Redesigning an antibody Fv against a Trp operon repressor, one step at a time

The target is a Trp operon repressor from Fastidiosibacteraceae, a member of a family of DNA-binding proteins that shut down tryptophan synthesis genes when tryptophan is plentiful. The sequence used here may be one domain of it.

Target sequence: MIMESNWKSLVKLLQQTNDETEMTKLLDFLFTLEEKHQISNRYALAELMILGEKPQREIAKNLGVSISTVTRCSNALKVLPDEIKQKFIQPQSQKS

The binder is an antibody Fv, a VH and a VL domain. The prefixes H: and L: mark their residues; target residues carry no prefix and are always called the target's. Numbering simply runs along each chain as shown, not by an antibody scheme.

Starting VH and VL sequences: VH: QVQLQQSGPDVVRPGVSVKISCKGSGYTDAFDWVHWVKQSHAKSLEWIGVIMVKYSATKYNQKFKGKAAITVDKSSSTAYLELARLTSEDSAIYYCASSHKIGAMDYWGQGTSVTVSS VL: DIVLTQSPATLSVTPGDSVSLSCRASQTVNNYLHWYQQKSHESPRLLIKYASTLESGIPSRFSGSGSGTDFTLSINSVETEDFGMYFCQQTKSLLVTFGAGTKLELK

The two are predicted to dock like this:
């Protein structure tokens, strides 16, 4: 389908973008402000849920999101490969 | 220069609680993840748990659930370890250590000796 | 829990010897394995991070190797200041664990 082809092309474009400034400009074009807020919240949810100690109601309160949003993210994380989960909690590339 | 400064040694009787502080200074980046580690007279290191400072979110070693409580005061960059209902088995040196996310512990406090005696 | 087994428990050497310390994990930790040195009456000090990356300020006689489950810390030409305890640590899991340590001591 055309949508799947466009998605794959987008992933390749992101994969080829190495500069942080260029990546930021690209993401600012692709996402509305609301979409950026939603994705940023999903990133925070992933960090908190992978840590695994807070009740979902506390996570929802801390981030100002609905319980259903937290539950959907929790379910999505259950099928995420462990190598990908590691990307949320391990340090990014070290330059020391 | 990054430093982690811990509170001084405690000698206490069984059954009381103690609270150890760990103040971070000199960070150019955020005071990020803070671990607590117990070292008994047998020299072994036991990981107690960690706090993600940004969210005050904790993870504990199961062995220390109900014994240890980790908190942070973000405004003063100070993490705390509270140990409840102390027994002689709790006598040890306690370290705080910081890391970027769940990474290597780059910086360590000087340690706080806790001695539980009757 | 991921168990880290260090061997030997004690290693007695003469300065100038080259030594290897072993750390074996009960399941793969990929390269999320770190080494610490602790001298008497001091806090632990990070030596090697991510199996093989030497921490800034650590002498080049220290090196690390391995991945997955089997890891080695090597000290080329031990110096008198190197005596003490050496611990491995894994951070692949959020339930962080340490090995029991290897004591490096004068023969």
């Amino acid at each position: 389908m055309i949508m799947e082809s466009n998605w794959k092309s987008l992933v390749k474009l992101l994969q080829q973008t190495n500069d942080e400034t260029e990546m930021t400009k690209l993401l600012d074009f692709l996402f509305t402000l609301e979409e950026k807020h939603q994705i940023s919240n999903r990133y925070a949810l992933a960090e908190l849920m992978i840590l695994g100690e807070k009740p979902q109601r506390e996570i929802a309160k801390n981030l100002g999101v609905s319980i259903s949003t937290v539950t959907r993210c929790s379910n999505a994380l259950k099928v995420l490969p462990d190598e990908i989960k590691q990307k949320f909690i391990q340090p990014q590339s070290q330059k020391s | 220069q990054v430093q982690l400064q811990q509170s001084g040694p405690d000698v206490v009787r069984p059954g009381v609680s103690v609270k150890i502080s760990c103040k971070g200074s000199g960070y150019t980046d955020a005071f990020d993840w803070v671990h607590w580690v117990k070292q008994s007279h047998a020299k072994s290191l036991e990981w107690i748990g960690v706090i993600m400072v940004k969210y005050s979110a904790t993870k504990y070693n199961q062995k220390f659930k109900g014994k240890a409580a980790i908190t942070v005061d973000k405004s003063s960059s100070t993490a705390y370890l509270e140990l409840a209902r102390l027994t002689s088995e709790d006598s040890a040196i306690y370290y705080c250590a910081s890391s970027h996310k769940i990474g290597a512990m780059d910086y360590w406090g000087q340690g706080t000796s806790v001695t539980v005696s009757s | 829990d991921i168990v880290l087994t260090q061997s030997p428990a004690t290693l007695s050497v003469t300065p100038g010897d080259s030594v290897s310390l072993s750390c074996r994990a009960s399941q793969t930790v990929n390269n999320y394995l770190h080494w610490y040195q602790q001298k008497s009456h001091e806090s632990p000090r990070l030596l090697i991070k991510y199996a093989s990356t030497l921490e800034s300020g650590i002498p080049s006689r220290f090196s690390g190797s391995g991945s997955g489950t089997d890891f080695t810390l090597s000290i080329n030409s031990v110096e008198t200041e190197d005596f003490g305890m050496y611990f491995c640590q894994q951070t692949k899991s959020l339930l962080v664990t340490f090995g029991a340590g290897t004591k490096l001591e004068l023969k």

The site has a greasy helical patch (A44, L48, I50, L51, L63, F88, I89), acidic residues beside it (E47, E53), and a polar stretch running from Q90 to K95. In the starting design, H:Y55 covers A44, L48 and L63, H:K101 pairs with E47, H:I102 sits against I89, and the light chain covers Q86, Q90 and part of the greasy patch. Each candidate below changes the reference, meaning the best design so far. Everything said here about structure or binding is computed; none of it has been measured.

What happens with H:T58Q + H:I102V? Predicted affinity is essentially unchanged, so the reference stays. H:T58, in CDR-H2, only grazes the target's L51 and E53, and glutamine does the same. H:I102, in CDR-H3, shares a backbone-to-backbone hydrogen bond with the target's I89 and packs against I89 and Q90; valine keeps all of that. Valine is only slightly smaller and just as greasy, which probably explains the tie.

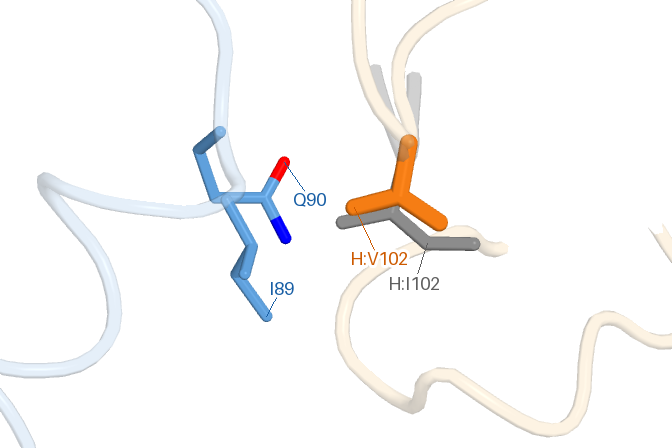
Close-up of H:I102V, with the old side chain in gray, the new one in orange and the target's I89 and Q90 in blue. Each close-up shows one of several predicted models, with close polar atoms joined by dashes; the description keeps to bonds found in a majority of the models.

Does H:T58I + L:K92R move the needle? The modelled interaction comes out level, and the reference is kept. Isoleucine at H:58 still only skims L51 and E53. In CDR-L3, the backbone of L:K92 hydrogen-bonds to the target's Q86; arginine gives that up, but packs on Q86 and forms a salt bridge with D82. Elsewhere L:Y50 gains packing on P91, while H:K59 loses a hydrogen bond to the backbone of L51. Gains and losses seem to cancel.

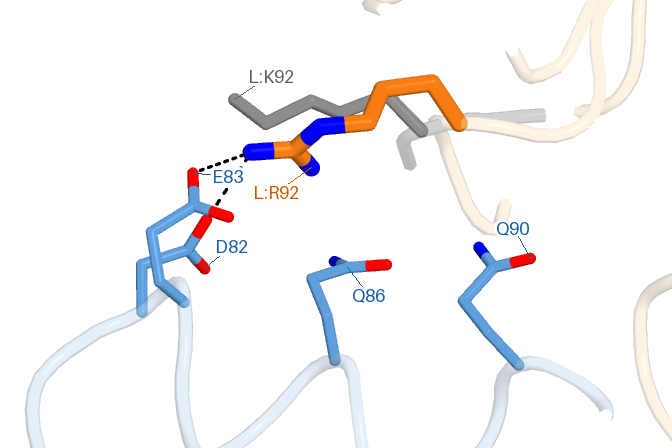
Close-up of L:K92R with the target's D82, E83, Q86 and Q90.

What if the same arginine comes with a bulkier neighbour, L:K92R + L:L94W? This candidate is predicted to diminish binding, so it is dropped. The arginine again pairs with the target's D82. L:L94, also in CDR-L3, packs on I50, L51 and I89, and tryptophan loses the L51 part. Since L:K92R was also in the previous, neutral candidate, suspicion falls on the tryptophan, perhaps because its large ring fits this greasy spot less well, though it was not tested alone.

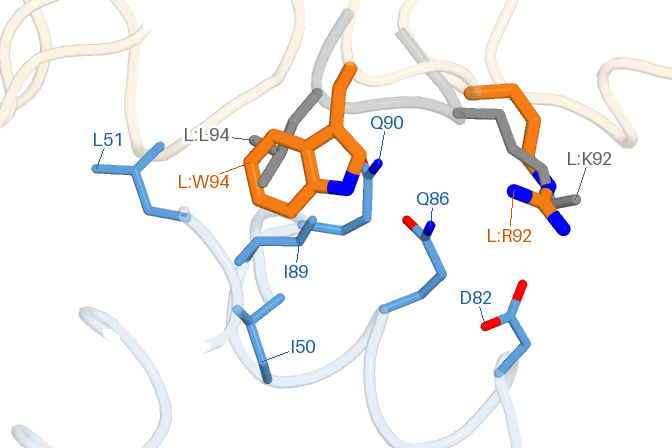
Close-up of L:L94W and L:K92R with the target's I50, L51, D82, Q86, I89 and Q90.

How does CDR-H3 take two charges side by side, H:I102K + H:G103E? Predicted affinity is much lower, and the reference stands. H:I102 had its backbone pairing and packing at I89, while H:G103 lay lightly against P91. With both changes, the model no longer places the binder reliably, so there are no new contacts to read. A likely factor is the charged lysine replacing a greasy side chain beside I89, but the two changes cannot be separated.

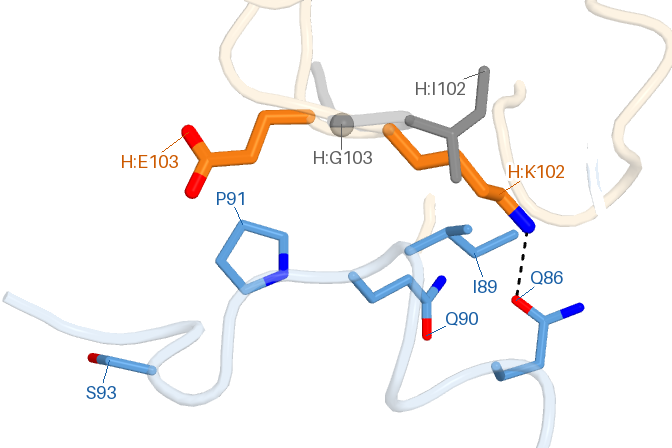
Close-up of H:I102K and H:G103E with the target's Q86, I89, Q90, P91 and S93.

And two light-chain changes, L:Y32M + L:K92S? This pair is predicted to boost binding, and it becomes the new reference. L:Y32, in CDR-L1, packed only on the target's Q90; methionine reaches Q86, Q90 and Q92. The backbone of L:S92 hydrogen-bonds to both Q86 and Q90, where lysine's reached only Q86. Nearby, L:N31 gains a hydrogen bond to the backbone of Q92, and L:Y50 packs on P91 and Q92. Some contacts vanish too, including one from H:K59 to the backbone of L51. Methionine's flexible chain may suit this run of glutamines, but the pair shares the credit.

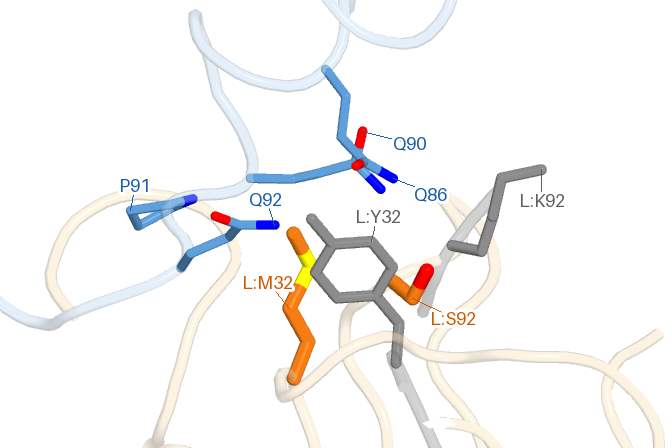
Close-up of L:Y32M and L:K92S with the target's Q86, Q90, P91 and Q92.

Can the new reference absorb two small swaps, H:A104S + L:L94I? The modelled interaction gets far weaker, so neither is kept. The backbone of H:A104, in CDR-H3, hydrogen-bonds to the target's Q94, and with serine that contact is gone. L:I94 packs on L51 and I89, where leucine had I89 and Q90. The salt bridge between H:K101 and E47 also disappears. Losing a charge pair is a plausible part of the drop, though which change triggers it is unclear.

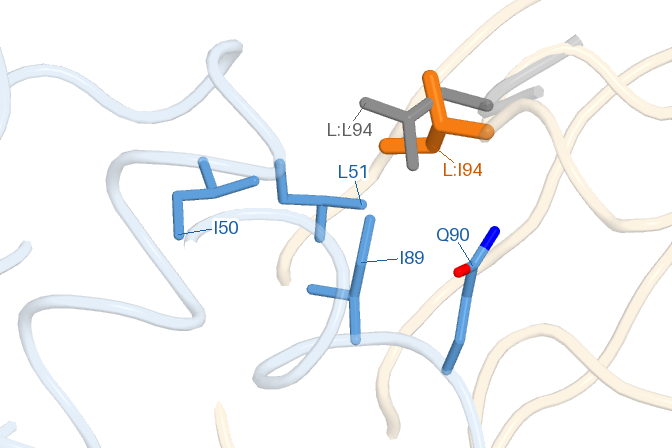
Close-up of L:L94I with the target's I50, L51, I89 and Q90.

What do H:Y55Q + H:H100K do to the heavy-chain side? Predicted affinity falls steeply, and the reference is unchanged. H:Y55, in CDR-H2, lies across the target's A44, L48 and L63, and H:H100, in CDR-H3, packs on P91. The altered complex has no trustworthy modelled arrangement. Glutamine lacks the aromatic ring that covered a greasy surface, a reasonable suspect, but the lysine may share the blame.

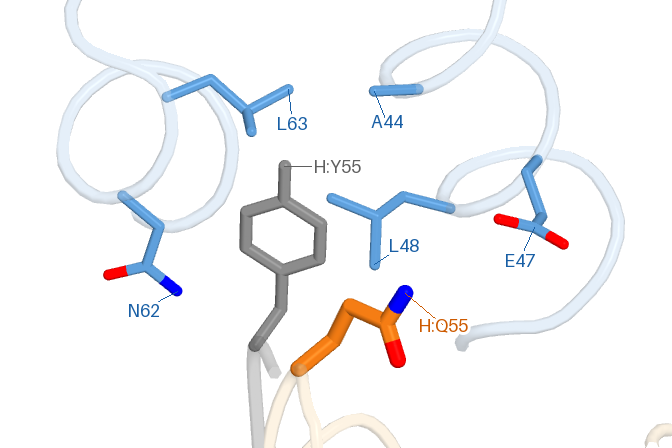
Close-up of H:Y55Q with the target's A44, E47, L48, N62 and L63.

How about H:A104K + L:S93T? Binding is predicted to be much weaker, and the reference remains. Both original residues work through their backbones: H:A104 hydrogen-bonds to the target's Q94, and L:S93, in CDR-L3, to Q90. Neither contact can be read in the candidate, whose placement is unreliable. Lysine is far longer than alanine and may crowd this spot, while threonine is a milder change; still, the two were not tested apart.

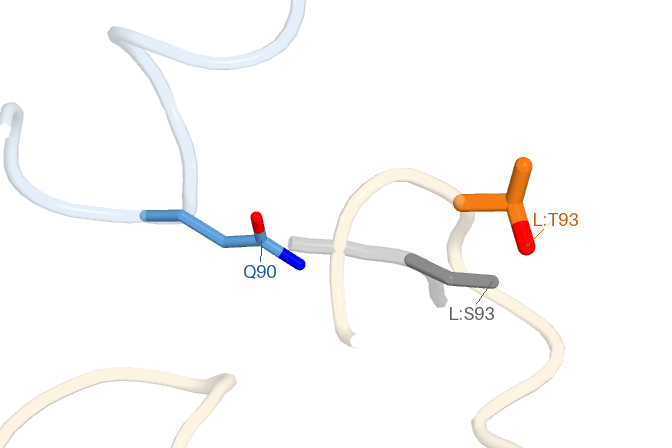
Close-up of L:S93T with the target's Q90.

Would a greasy side chain do better there, in H:A104V + L:Y50N? The prediction is again much lower affinity, and the candidate is set aside. The reference has the H:A104 backbone bond to the target's Q94 and, in CDR-L2, L:Y50 packing along P91, Q92, S93 and Q94. The model finds no dependable pose for the new pair. Asparagine is much smaller than tyrosine and could not cover as much of that stretch, which may account for some of the loss.

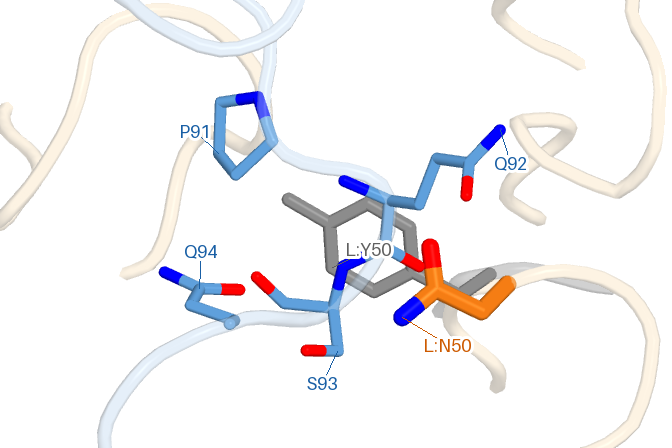
Close-up of L:Y50N, laid onto the earlier design's pose, with the target's P91, Q92, S93 and Q94.

What about a greasy residue at that light-chain position, in H:K59Y + L:Y50I? The modelled interaction is much weaker, so the reference holds. H:Y59, in CDR-H2, still packs on the target's L51 and E53, as lysine did. L:I50, however, touches only S93, and the L:N31 bond to the backbone of Q92 and the H:K101 salt bridge with E47 are both lost. Isoleucine has no broad ring to lay over the polar stretch, a likely contributor, though lysine's charge at H:59 is gone as well.

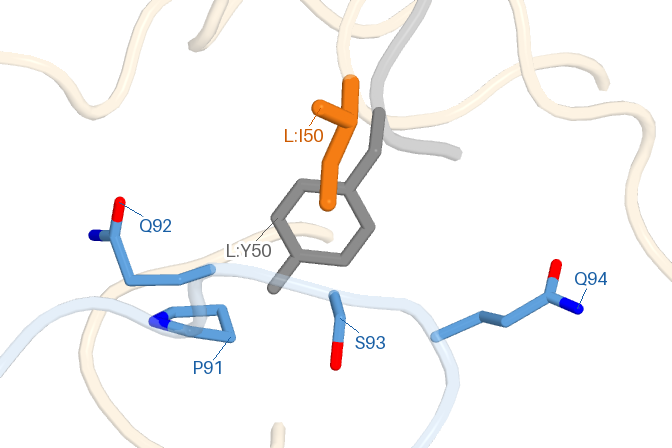
Close-up of L:Y50I with the target's P91, Q92, S93 and Q94.

What if the original CDR-L1 tyrosine returns, in H:S56D + L:M32Y? Predicted affinity is far lower, and the reference keeps its methionine. H:S56, in CDR-H2, barely meets the target's K54; aspartate's backbone gains a hydrogen bond to it. L:Y32 shrinks back to packing on Q90 alone, and both L:N31's bond to Q92 and part of L:Y50's packing disappear. The light-chain losses look like the better explanation, since the contact at K54 improves.

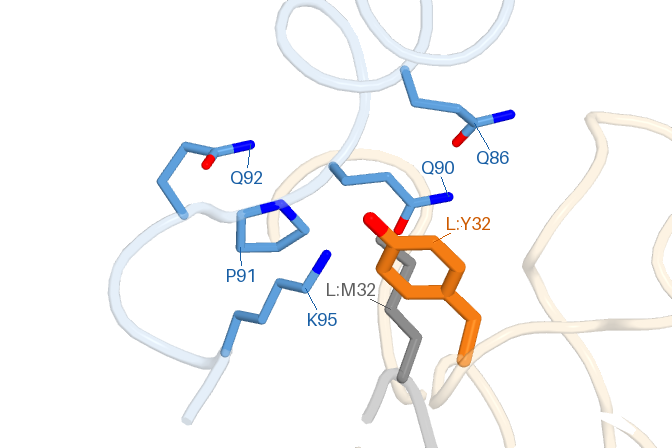
Close-up of L:M32Y with the target's Q86, Q90, P91, Q92 and K95.

Can threonine stand in at two heavy-chain contacts, H:Y55T + H:I102T? This is predicted to diminish binding severely, and it is not adopted. H:Y55 covers the target's A44, L48 and L63, and H:I102 pairs with and packs on I89. No reliable arrangement emerges once both are threonine. Threonine is smaller than tyrosine and more polar than isoleucine, so greasy coverage probably suffers at both places, in proportions that cannot be told.

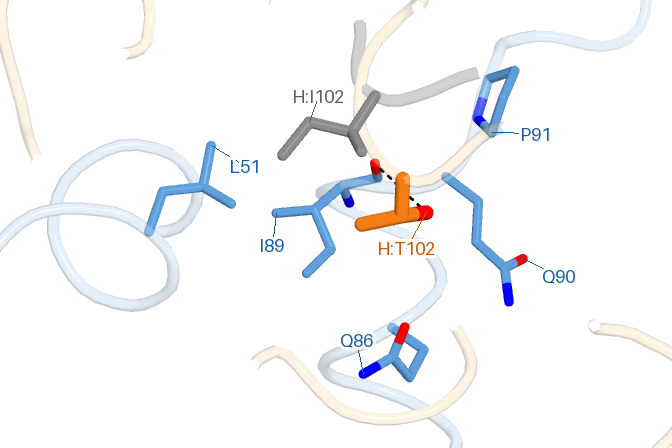
Close-up of H:I102T with the target's L51, Q86, I89, Q90 and P91.

What of two positions with little or no contact, H:D29L + H:S56G? Even so, the modelled interaction is far weaker, and the reference stays. H:D29, in CDR-H1, touches nothing on the target before or after, and H:56 merely brushes K54 in both designs. The visible losses are in the light chain, where L:N31 drops its bond to Q92 and L:M32 its packing on Q86 and Q92. The local contacts do not explain the result.

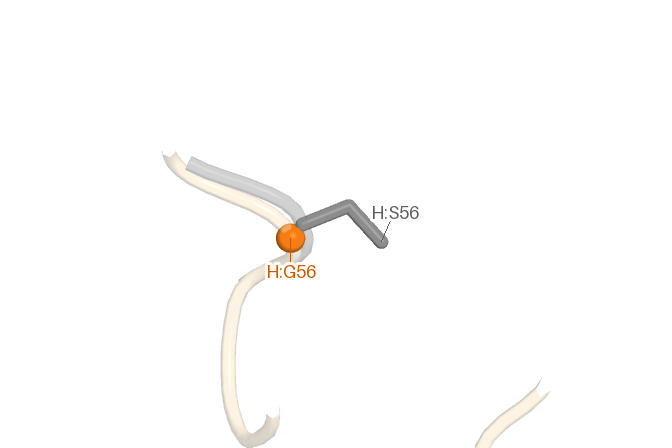
Close-up of H:S56G, with no target residue near enough to be drawn.

Does CDR-H3 accept H:K101R + H:I102N? Predicted affinity is much lower, so both changes are discarded. H:K101 is a busy residue: it hydrogen-bonds to the target's Y43 and to the backbone of F88, forms a salt bridge with E47, and packs on I89 and P91. H:I102 holds I89 beside it. The candidate has no dependable pose. Arginine keeps the positive charge, whereas asparagine puts a polar group where a greasy one was, so the second change is a natural suspect, but no more than that.

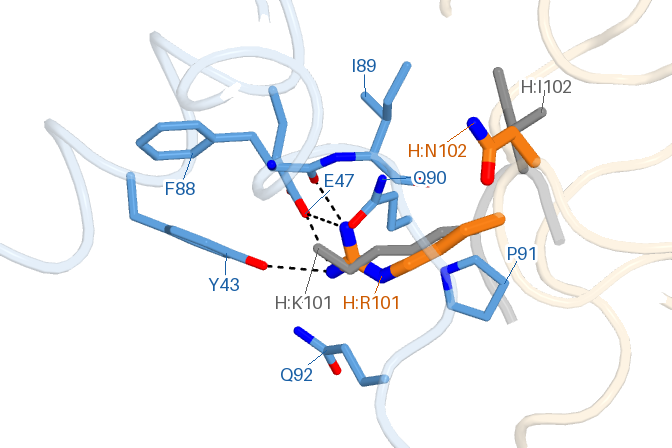
Close-up of H:K101R and H:I102N with the target's Y43, E47, F88, I89, Q90, P91 and Q92.

What do H:H100Y + L:K49H bring? Predicted affinity is higher, and this candidate becomes the new reference. In CDR-H3, histidine packed on the target's P91; tyrosine packs on both P91 and K95. L:49, a framework position, packs on Q94 with either residue. Tyrosine's larger ring plausibly explains the extra reach, but the histidine at L:49 came along and may contribute.

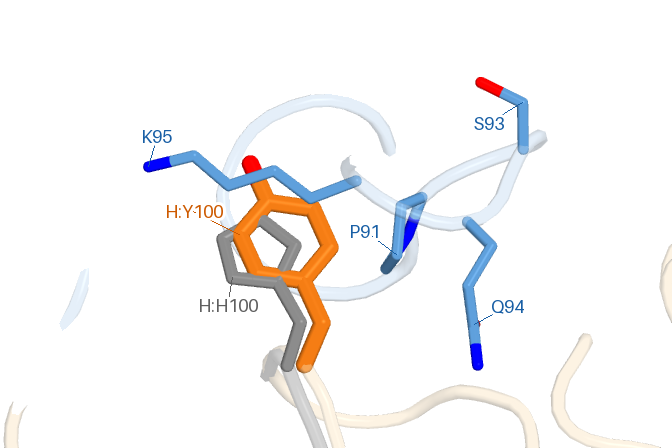
Close-up of H:H100Y with the target's P91, S93, Q94 and K95.

Does valine at H:102 behave the same here, in H:S56A + H:I102V? The prediction barely shifts, and the reference is retained. Alanine at H:56 still only brushes the target's K54. Valine keeps the backbone pairing with I89 but loses side-chain packing on I89 and Q90, while L:L94 gains packing on I50. As before, a slightly smaller greasy residue seems acceptable.

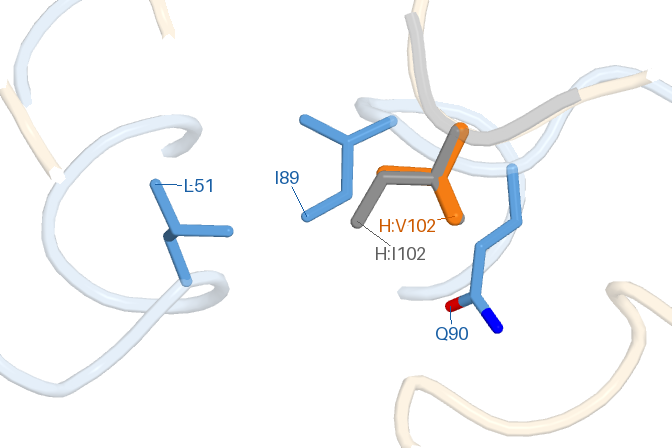
Close-up of H:I102V with the target's L51, I89 and Q90.

And two serines in CDR-H3, H:Y100S + H:G103S? Binding is predicted to be weaker, and the tyrosine stays. H:S100 only grazes the target's P91 and no longer packs on K95. H:S103 picks up packing on P91, and H:D106 gains a salt bridge with K95, but H:Y60 loses its backbone bond to E53 and L:N31 its bond to Q92. Serine is too small to replace an aromatic ring, a likely reason, though H:G103S is mixed in.

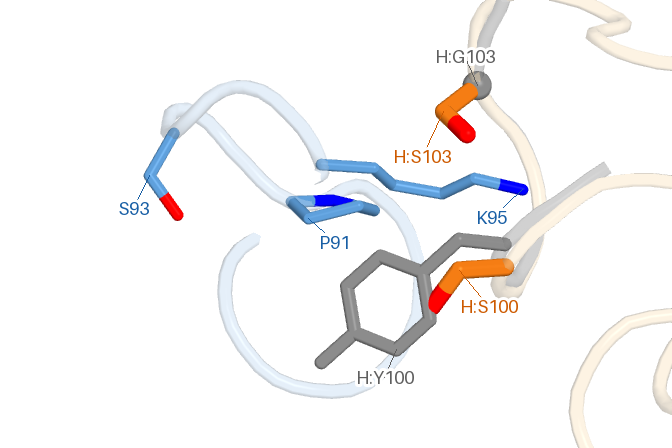
Close-up of H:Y100S and H:G103S with the target's P91, S93 and K95.

That leaves the reference from H:H100Y + L:K49H as the overall best. It differs from the start by H:H100Y, L:Y32M, L:K49H and L:K92S, and its predicted affinity is far higher than the starting design's. The modelled interface is only moderately confident.

Final VH and VL sequences: VH: QVQLQQSGPDVVRPGVSVKISCKGSGYTDAFDWVHWVKQSHAKSLEWIGVIMVKYSATKYNQKFKGKAAITVDKSSSTAYLELARLTSEDSAIYYCASSYKIGAMDYWGQGTSVTVSS VL: DIVLTQSPATLSVTPGDSVSLSCRASQTVNNMLHWYQQKSHESPRLLIHYASTLESGIPSRFSGSGSGTDFTLSINSVETEDFGMYFCQQTSSLLVTFGAGTKLELK

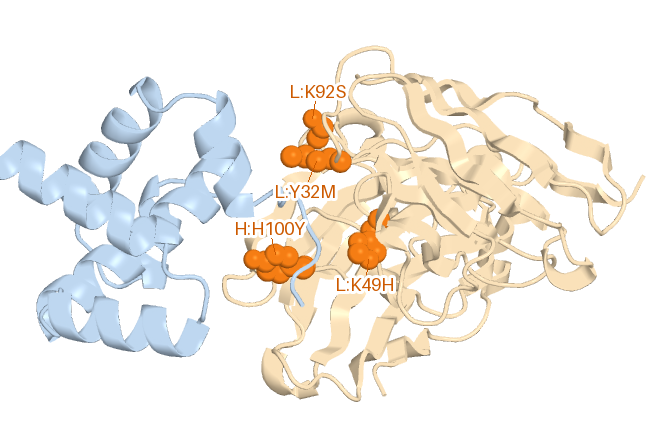
The whole final complex, with the target in pale blue, the binder in pale orange and the side chains that differ from the start as orange spheres.

What do the predictions favor against this target? First, greasy and aromatic cover over the helical patch. H:55 appears to want tyrosine over A44, L48 and L63; glutamine and threonine there both appeared in much weaker pairs. H:102 wants a greasy side chain against I89: valine matches isoleucine, while lysine, threonine and asparagine all came in failing pairs. At L:94, leucine is the safe choice, since tryptophan and isoleucine each sat in a losing pair.

Second, positive charge facing the acids. H:K101 meets E47, and H:K59 and H:K65 meet E53. The one change tried at H:101 and the one at H:59 each came with a second change in a much weaker candidate, so keeping the lysines is the cautious reading.

Third, broad contact along Q90 to K95. Tyrosine is favored at H:100 and L:50, and methionine at L:32: it arrived in a gain, and reverting it came with a loss. Serine at L:92 has support only as methionine's partner. At H:104, alanine looks best left alone, as serine, lysine and valine all accompanied large drops.

H:58 is more forgiving, and H:56 accepts alanine, though aspartate and glycine there came in poor pairs. The main things to avoid are polar or charged side chains against I89, and small ones where an aromatic ring covers the target.